Scientist: The target is a Vibrio transglycosylase SLT domain-containing protein: MYQPIIRASSEKWNVDASLIYAVIHVESYFNHTAQSPAYAYGLMQITEDGAAQEVAKRYRGGVSYSIQQIFDPTTNIDIGTAYLSILDTVYLRNIRDRNSRKLLVIAAYNCGLSNLMKYGFDTQSLSHLTFRVSQLTTEQLYVKLTKEFPIKETRNYVARVVEMQSRYLNR

The starting minibinder is: MKKLDEVFKNLTEENVDSAVYQILDMQIFDGISEEEVFKRAKKYLSGGLYELFSKRYYEIKEEFE

Predicted structure:
């Protein structure tokens, strides 16, 4: 479902299609009209003042998305995928292990990068985060994010997206 | 199991696909069997909606795995 849109966004932003499928599955169950009490919208549960704002600043000259635009499946997936790319290639670029970086991207997508750093690593510094992560194996980081991270929603989210992505690898 | 009942109680022609994706999630993370799924589908869904659910369940499951 939504395969042409997902493929186009995967290619545009260099994000694995399986990750996009997994995020959509966990976030909205592929319901393009989904809306959360926290004002997250559509397939990838885009927030107006979070992911949409960040993407607009970087790629639209600061021109905001309307809520109607955010609900559009093509726009929703483009924003969410662009945001995954920003987390991966801009903020977390110095996490050299690709699998560890992906786990952090997934966690940050759910709780925000600032909260990931604060509650997972007691820092506001990307360089300190990078140092702390470098001292962990990917397996240790997975346990930290899925079993020890203080925010229950994020613990469950990371575990669910990782498992769900494995189910979409043939896409 | 209460979650599964709620999914079927709220199931419509418009949301059937989303309901299937949610049920697949429950099978993976909550261990709900296909037998349990269809026991509930028979309980809550009438003829045409049951058949639509069954068709979409297997079509999506095939794409999913």
């Amino acid at each position: 479902m939504y395969q042409p849109i997902i493929r186009a966004s995967s290619e545009k932003w260099n994000v694995d299609a399986s990750l996009i499928y997994a995020v959509i599955h966990v976030e909205s169950y592929f319901n393009h009209t989904a809306q959360s009490p926290a004002y997250a919208y559509g397939l990838m549960q885009i927030t107006e003042d979070g992911a949409a704002q960040e993407v607009a600043k970087r790629y639209r000259g600061g021109v905001s998305y309307s809520i109607q635009q955010i609900f559009d499946p093509t726009t929703n997936i483009d924003i969410g995928t662009a945001y995954l790319s920003i987390l991966d290639t801009v903020y977390l670029r110095n996490i050299r292990d690709r699998n560890s970086r992906k786990l952090l991207v997934i966690a940050a997508y759910n709780c925000g990068l600032s909260n990931l750093m604060k509650y997972g690593f007691d820092t506001q510094s990307l360089s300190h985060l990078t140092f702390r992560v470098s001292q962990l194996t990917t397996e240790q980081l997975y346990v930290k994010l899925t079993k020890e991270f203080p925010i229950k929603e994020t613990r469950n989210y990371v575990a669910r997206v990782v498992e769900m992505q494995s189910r979409y690898l043939n896409r | 199991m209460k979650k599964l009942d709620e999914v079927f109680k709220n199931l419509t022609e418009e949301n059937v696909d989303s309901a299937v994706y949610q049920i697949l999630d429950m099978q993976i993370f909550d261990g709900i069997s296909e037998e349990e799924v269809f026991k509930r589908a028979k309980k809550y869904l009438s003829g045409g909606l049951y058949e639509l659910f069954s068709k979409r369940y297997y079509e999506i499951k095939e794409e999913f795995e």

Every structure and effect on binding here is computed, not measured.

What is your verdict on F29L+E65N in the binder: a help, a hindrance, or neither?

Colleague: A large predicted hindrance. Binder F29, on helix 2, rests against target R160, E163 and M164, while the binder's terminal E65 has no lasting contact. The variant cannot be placed reliably on the target. Losing the aromatic ring is the likelier cause, though this step doesn't separate the substitutions.

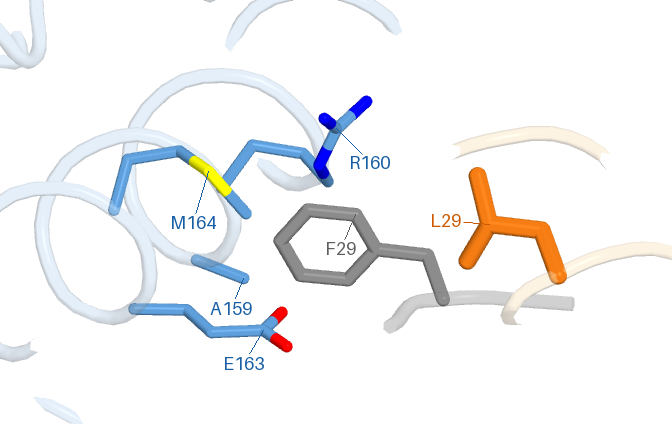
F29L near target A159, R160, E163 and M164, with the old side chain gray, the new one orange and target residues blue. Here and below, any dashes link polar atoms that lie close in one sampled model; the text counts only contacts that most of the models share.

Scientist: Would Q22R+F64W bind any differently from the starting design?

Colleague: Yes, more weakly, by prediction. On binder helix 2, R22 touches target Y29 as glutamine does. On helix 4, W64 keeps phenylalanine's contacts with target H25, M164, R167 and Y168, and adds a hydrogen bond to Y168. These contacts don't explain the decline.

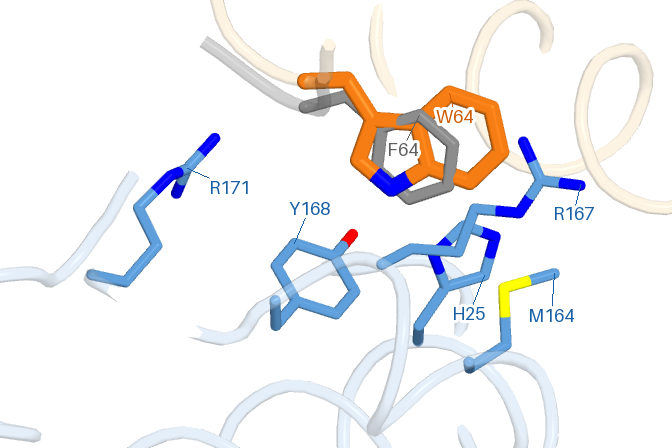
F64W among target H25, M164, R167, Y168 and R171.

Scientist: Is I28F worth pursuing?

Colleague: No, it is predicted to bind far worse. Binder I28, on helix 2, lies against target E163, M164 and R167. Phenylalanine loses M164, as does binder F64, amid other shifts along helix 2. The larger, rigid ring may disrupt the hydrophobic packing around that methionine.

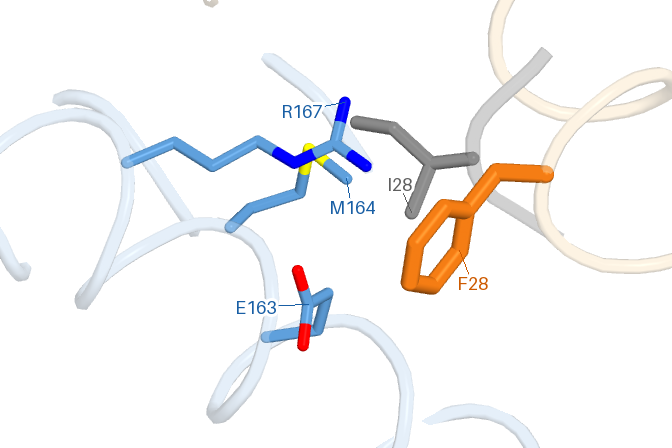
I28F beside target E163, M164 and R167.

Scientist: Does D25S+R40K improve binding, or is it a liability?

Colleague: It's a serious predicted liability, with no dependable bound arrangement. Binder D25, on helix 2, meets target Y29 and M164 and forms a salt bridge with R160, which short, neutral serine cannot replace. Binder R40, on helix 3, has no steady target partner, so I suspect D25S, without proof.

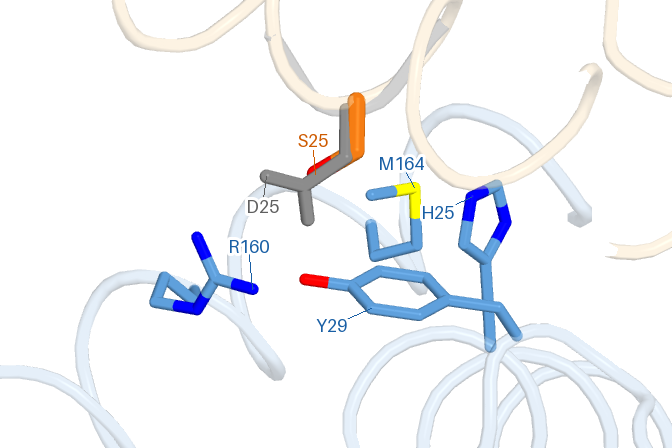
D25S, overlaid on the earlier design's pose, with target H25, Y29, R160 and M164.

Scientist: Does F64L show enhanced affinity over the starting design?

Colleague: Yes, predicted affinity is enhanced, and this becomes the working design. Leucine keeps target M164 and Y168 while giving up H25 and R167. Target H25 now hydrogen-bonds to binder D25 instead of the backbone of binder Y21. A smaller hydrophobic side chain may let the neighboring groups settle more comfortably.

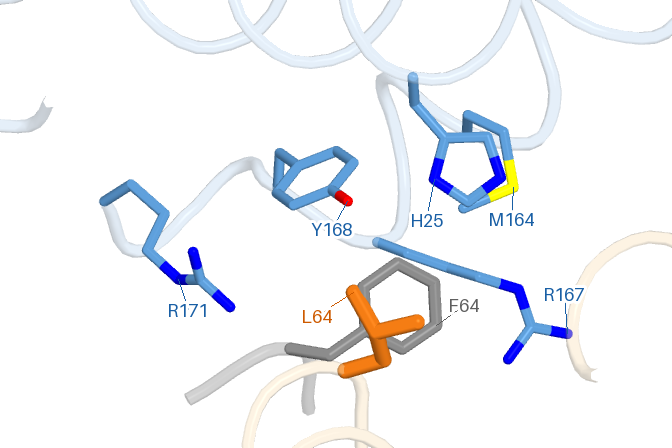
F64L among target H25, M164, R167, Y168 and R171.

Scientist: What is the expected outcome of Q22M?

Colleague: Probably greatly diminished binding. Binder Q22 leans on target Y29, but with methionine the binder's placement becomes uncertain. The side chains are similar in length, which suggests that glutamine's polar amide matters, although no hydrogen bond to the target shows why.

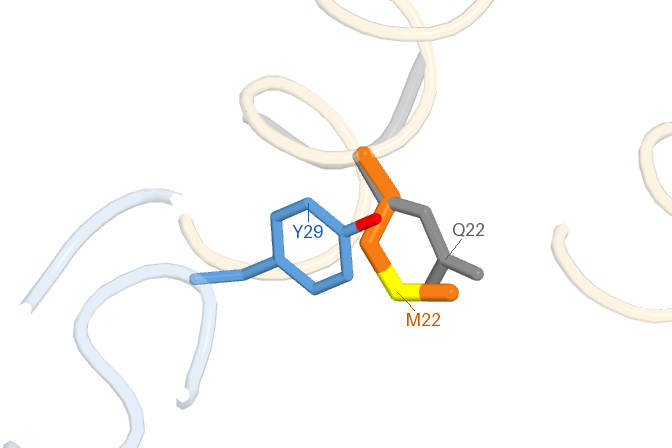
Q22M, overlaid on the earlier design's pose, with target Y29.

Scientist: Is L64Y a help, a hindrance, or neither?

Colleague: A major hindrance, as modelled. Tyrosine retains target M164 and Y168 and reaches R167, but the hydrogen bond between binder D25 and target H25 disappears. An aromatic ring here may be too bulky for the arrangement leucine allows.

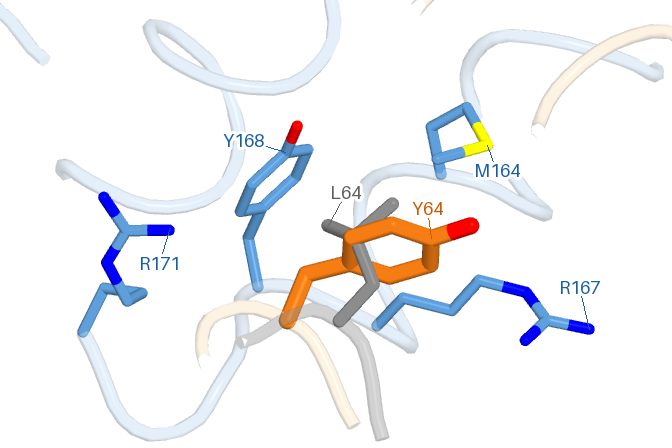
L64Y among target M164, R167, Y168 and R171.

Scientist: Would F29K bind any differently from the working design?

Colleague: Yes, far more weakly in the prediction, which finds no trustworthy complex. Lysine removes the ring covering target R160, E163 and M164. It could in principle pair with E163, but a positive charge probably sits poorly beside R160 and nonpolar M164.

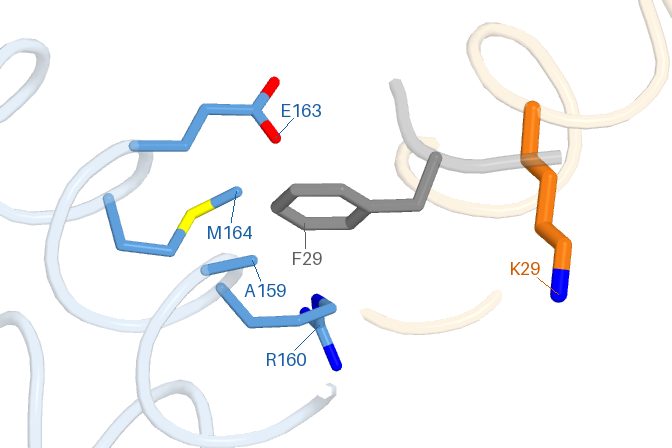
F29K near target A159, R160, E163 and M164.

Scientist: Is I28T worth pursuing for binding?

Colleague: No, computed binding is much worse. Threonine still touches target M164 and R167 and adds a hydrogen bond to R167, but loses E163. That bond apparently cannot repay the loss of isoleucine's nonpolar surface.

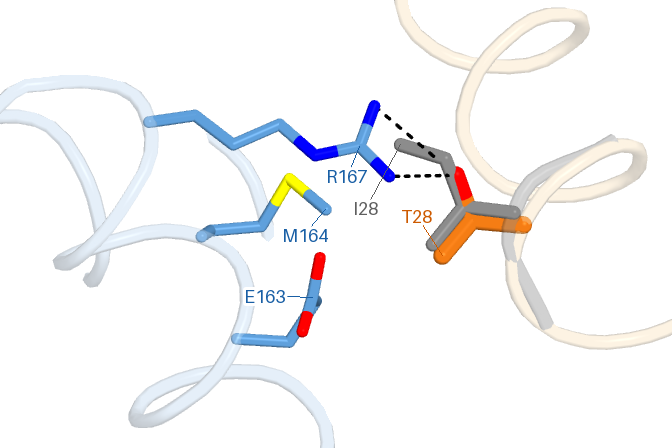
I28T beside target E163, M164 and R167.

Scientist: Does Y44M+E65Q improve binding, or is it a liability?

Colleague: It's a predicted liability. Neither binder position 44, on helix 3, nor 65 contacts the target consistently, before or after. Binder D25 loses its hydrogen bond to target H25, hinting at an indirect effect that I can't assign to either substitution.

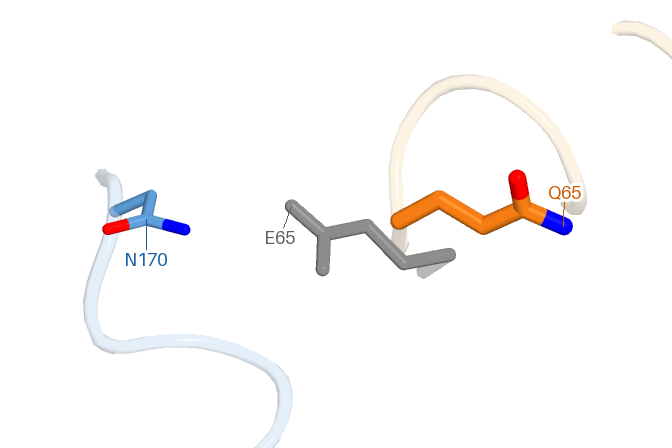
E65Q with target N170.

Scientist: Does F29L alone enhance affinity over the working design?

Colleague: No, predicted affinity is sharply diminished, and no reliable binding geometry emerges. This isolates the substitution previously paired with E65N. Hydrophobicity alone seems insufficient against target R160, E163 and M164, where a broad, flat ring can cover more surface.

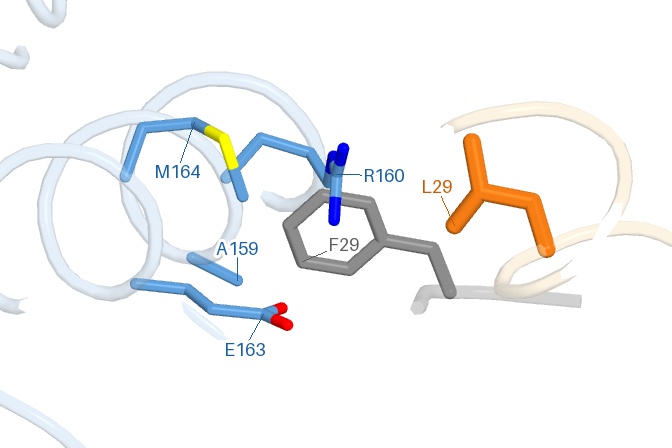
F29L near target A159, R160, E163 and M164.

Scientist: What outcome do you expect from S18V+I28W?

Colleague: Probably much weaker binding. Binder S18, on helix 2, hydrogen-bonds to the backbone of target Y29; valine has no hydroxyl and touches target N31 instead. Binder W28 keeps target M164 and R167 but loses E163. The missing bond or the added bulk could be responsible, even though binder D25 gains a hydrogen bond to target Y29.

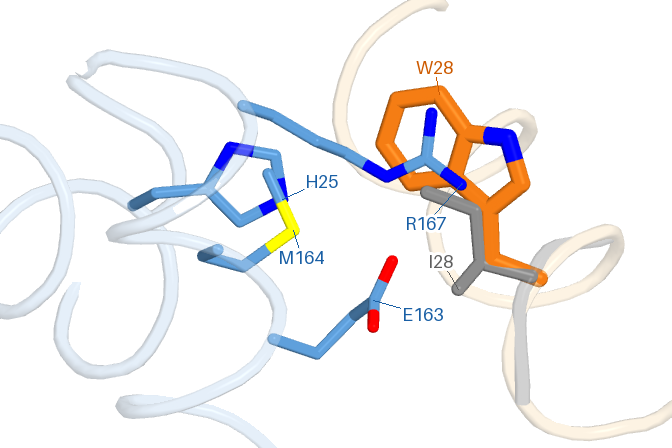
I28W beside target H25, E163, M164 and R167.

Scientist: And your verdict on I28M+F29W: help, hindrance, or neither?

Colleague: Neither, really, by prediction, so the working design still carries only F64L. Binder M28 keeps target E163 and M164 but leaves R167, while binder W29 keeps target R160 and E163 and trades M164 for A159. A flexible hydrophobic chain beside an aromatic ring preserves the original chemistry, though one substitution could be offsetting the other.

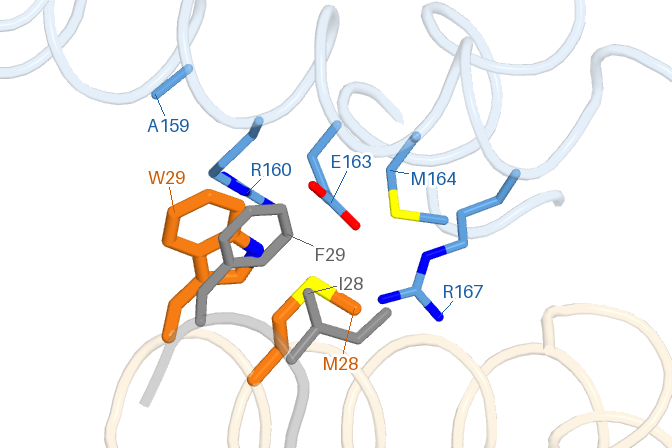
F29W+I28M with target A159, R160, E163, M164 and R167.

Scientist: Would I28E change how strongly the binder binds?

Colleague: Yes, it is expected to bind far more weakly. Glutamate forms a salt bridge with target R167, but sits close to negatively charged E163 and gives up M164. Repulsion and lost hydrophobic contact plausibly outweigh the new pairing.

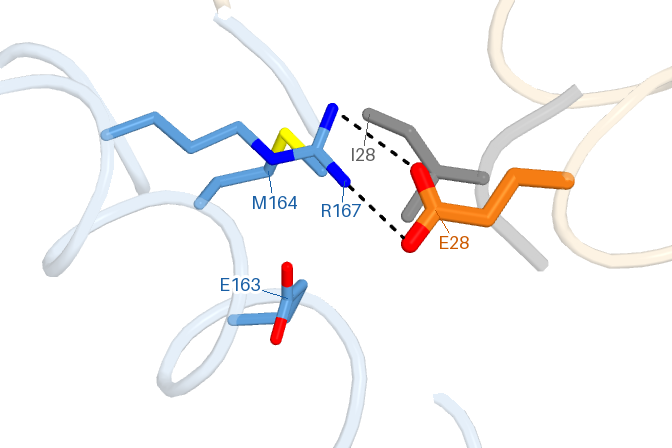
I28E beside target E163, M164 and R167.

Scientist: Is E62K+E63D worth pursuing?

Colleague: Yes, it is predicted to bind better, and both substitutions join the working design. On binder helix 4, D63 keeps glutamate's backbone hydrogen bond to target R171 and adds a salt bridge with it. Binder S18 also gains contact with target Y29. The shorter acid may position its charge better. Binder position 62 has no stable target contact either way, but a contribution from lysine can't be excluded.

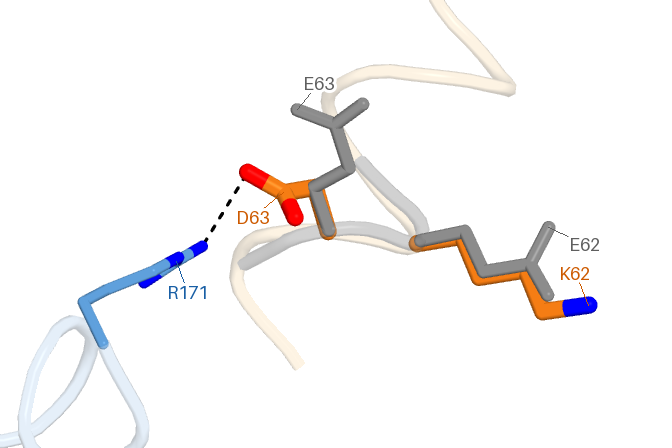
E63D+E62K with target R171.

Scientist: Does Y21T improve binding, or is it a liability?

Colleague: It improves predicted binding and enters the working design. On binder helix 2, threonine maintains tyrosine's contacts with target H25, Y29 and F30. Binder D25 now also nestles against target H25, binder S18 shifts its packing from target Y29 to N31, and binder I28 loses target E163. The smaller side chain may let the helix seat better.

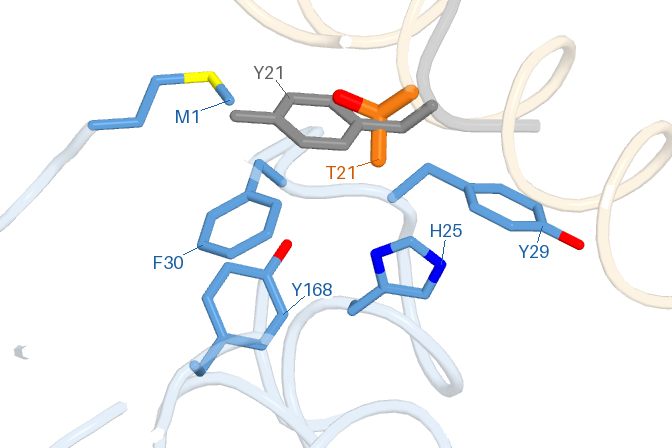
Y21T among target M1, H25, Y29, F30 and Y168.

Scientist: Does Q22M enhance affinity in this working design?

Colleague: No, computed affinity falls steeply. Once methionine replaces the glutamine against target Y29, the binder again lacks a convincing position. The apparent preference for a polar side chain survives the change next door.

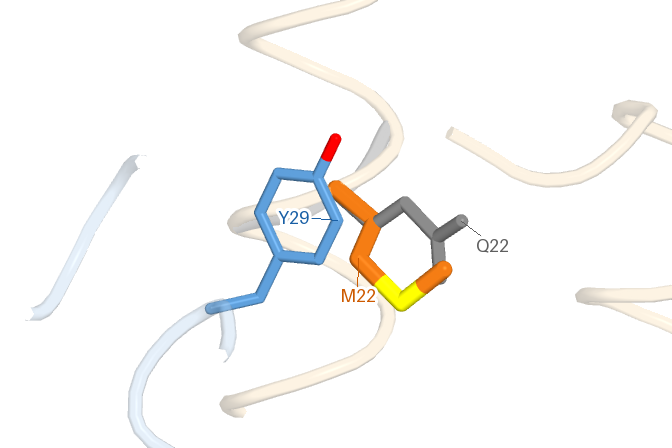
Q22M, overlaid on the earlier design's pose, with target Y29.

Scientist: What is the expected outcome of Q22R alone?

Colleague: Probably diminished binding, though less severely than with methionine. Arginine still lies against target Y29, so the contacts don't account for the loss. It stays polar, but its length or charge may suit the site less well.

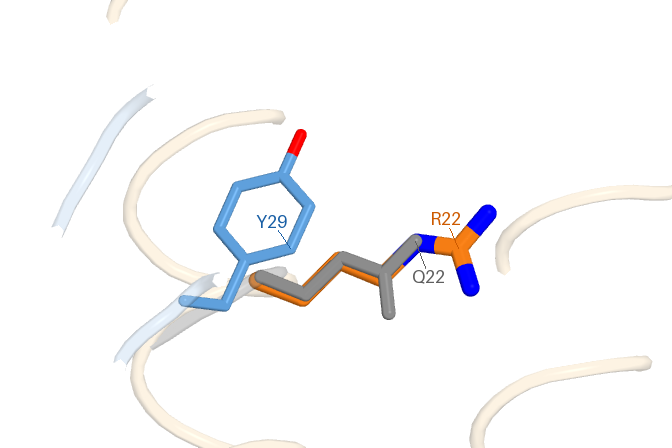
Q22R with target Y29.

Scientist: Which design comes out best overall?

Colleague: The one carrying Y21T+E62K+E63D+F64L. It is predicted to bind far better than the start, with a confidently modelled interface: MKKLDEVFKNLTEENVDSAVTQILDMQIFDGISEEEVFKRAKKYLSGGLYELFSKRYYEIKKDLE

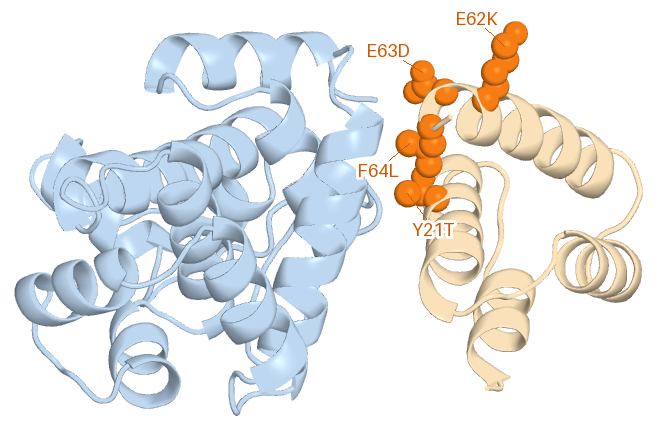
The whole final complex, with the target pale blue, the binder pale orange and side chains that differ from the start as orange spheres.

Scientist: So what does this target want from a binder?

Colleague: The predictions favor an interface carried by binder helices 2 and 4, with hydrophobic side chains gathered around target M164: isoleucine at 28, an aromatic ring at 29, and leucine at 64, which also meets target Y168. Around target H25, Y29 and F30, they favor a small threonine at binder position 21 and glutamine at 22, with serine retained at 18 beside target N31. Aspartates supply the charge pairing. Binder D25 pairs with target R160 and hydrogen-bonds to H25 and Y29, while binder D63, introduced together with K62, pairs with target R171.

They argue against phenylalanine, threonine or glutamate at binder position 28, leucine or lysine at 29, methionine or arginine at 22, and aromatic bulk at 64. In particular, they disfavor trading the hydrophobic fit around target M164 for an extra hydrogen bond or salt bridge.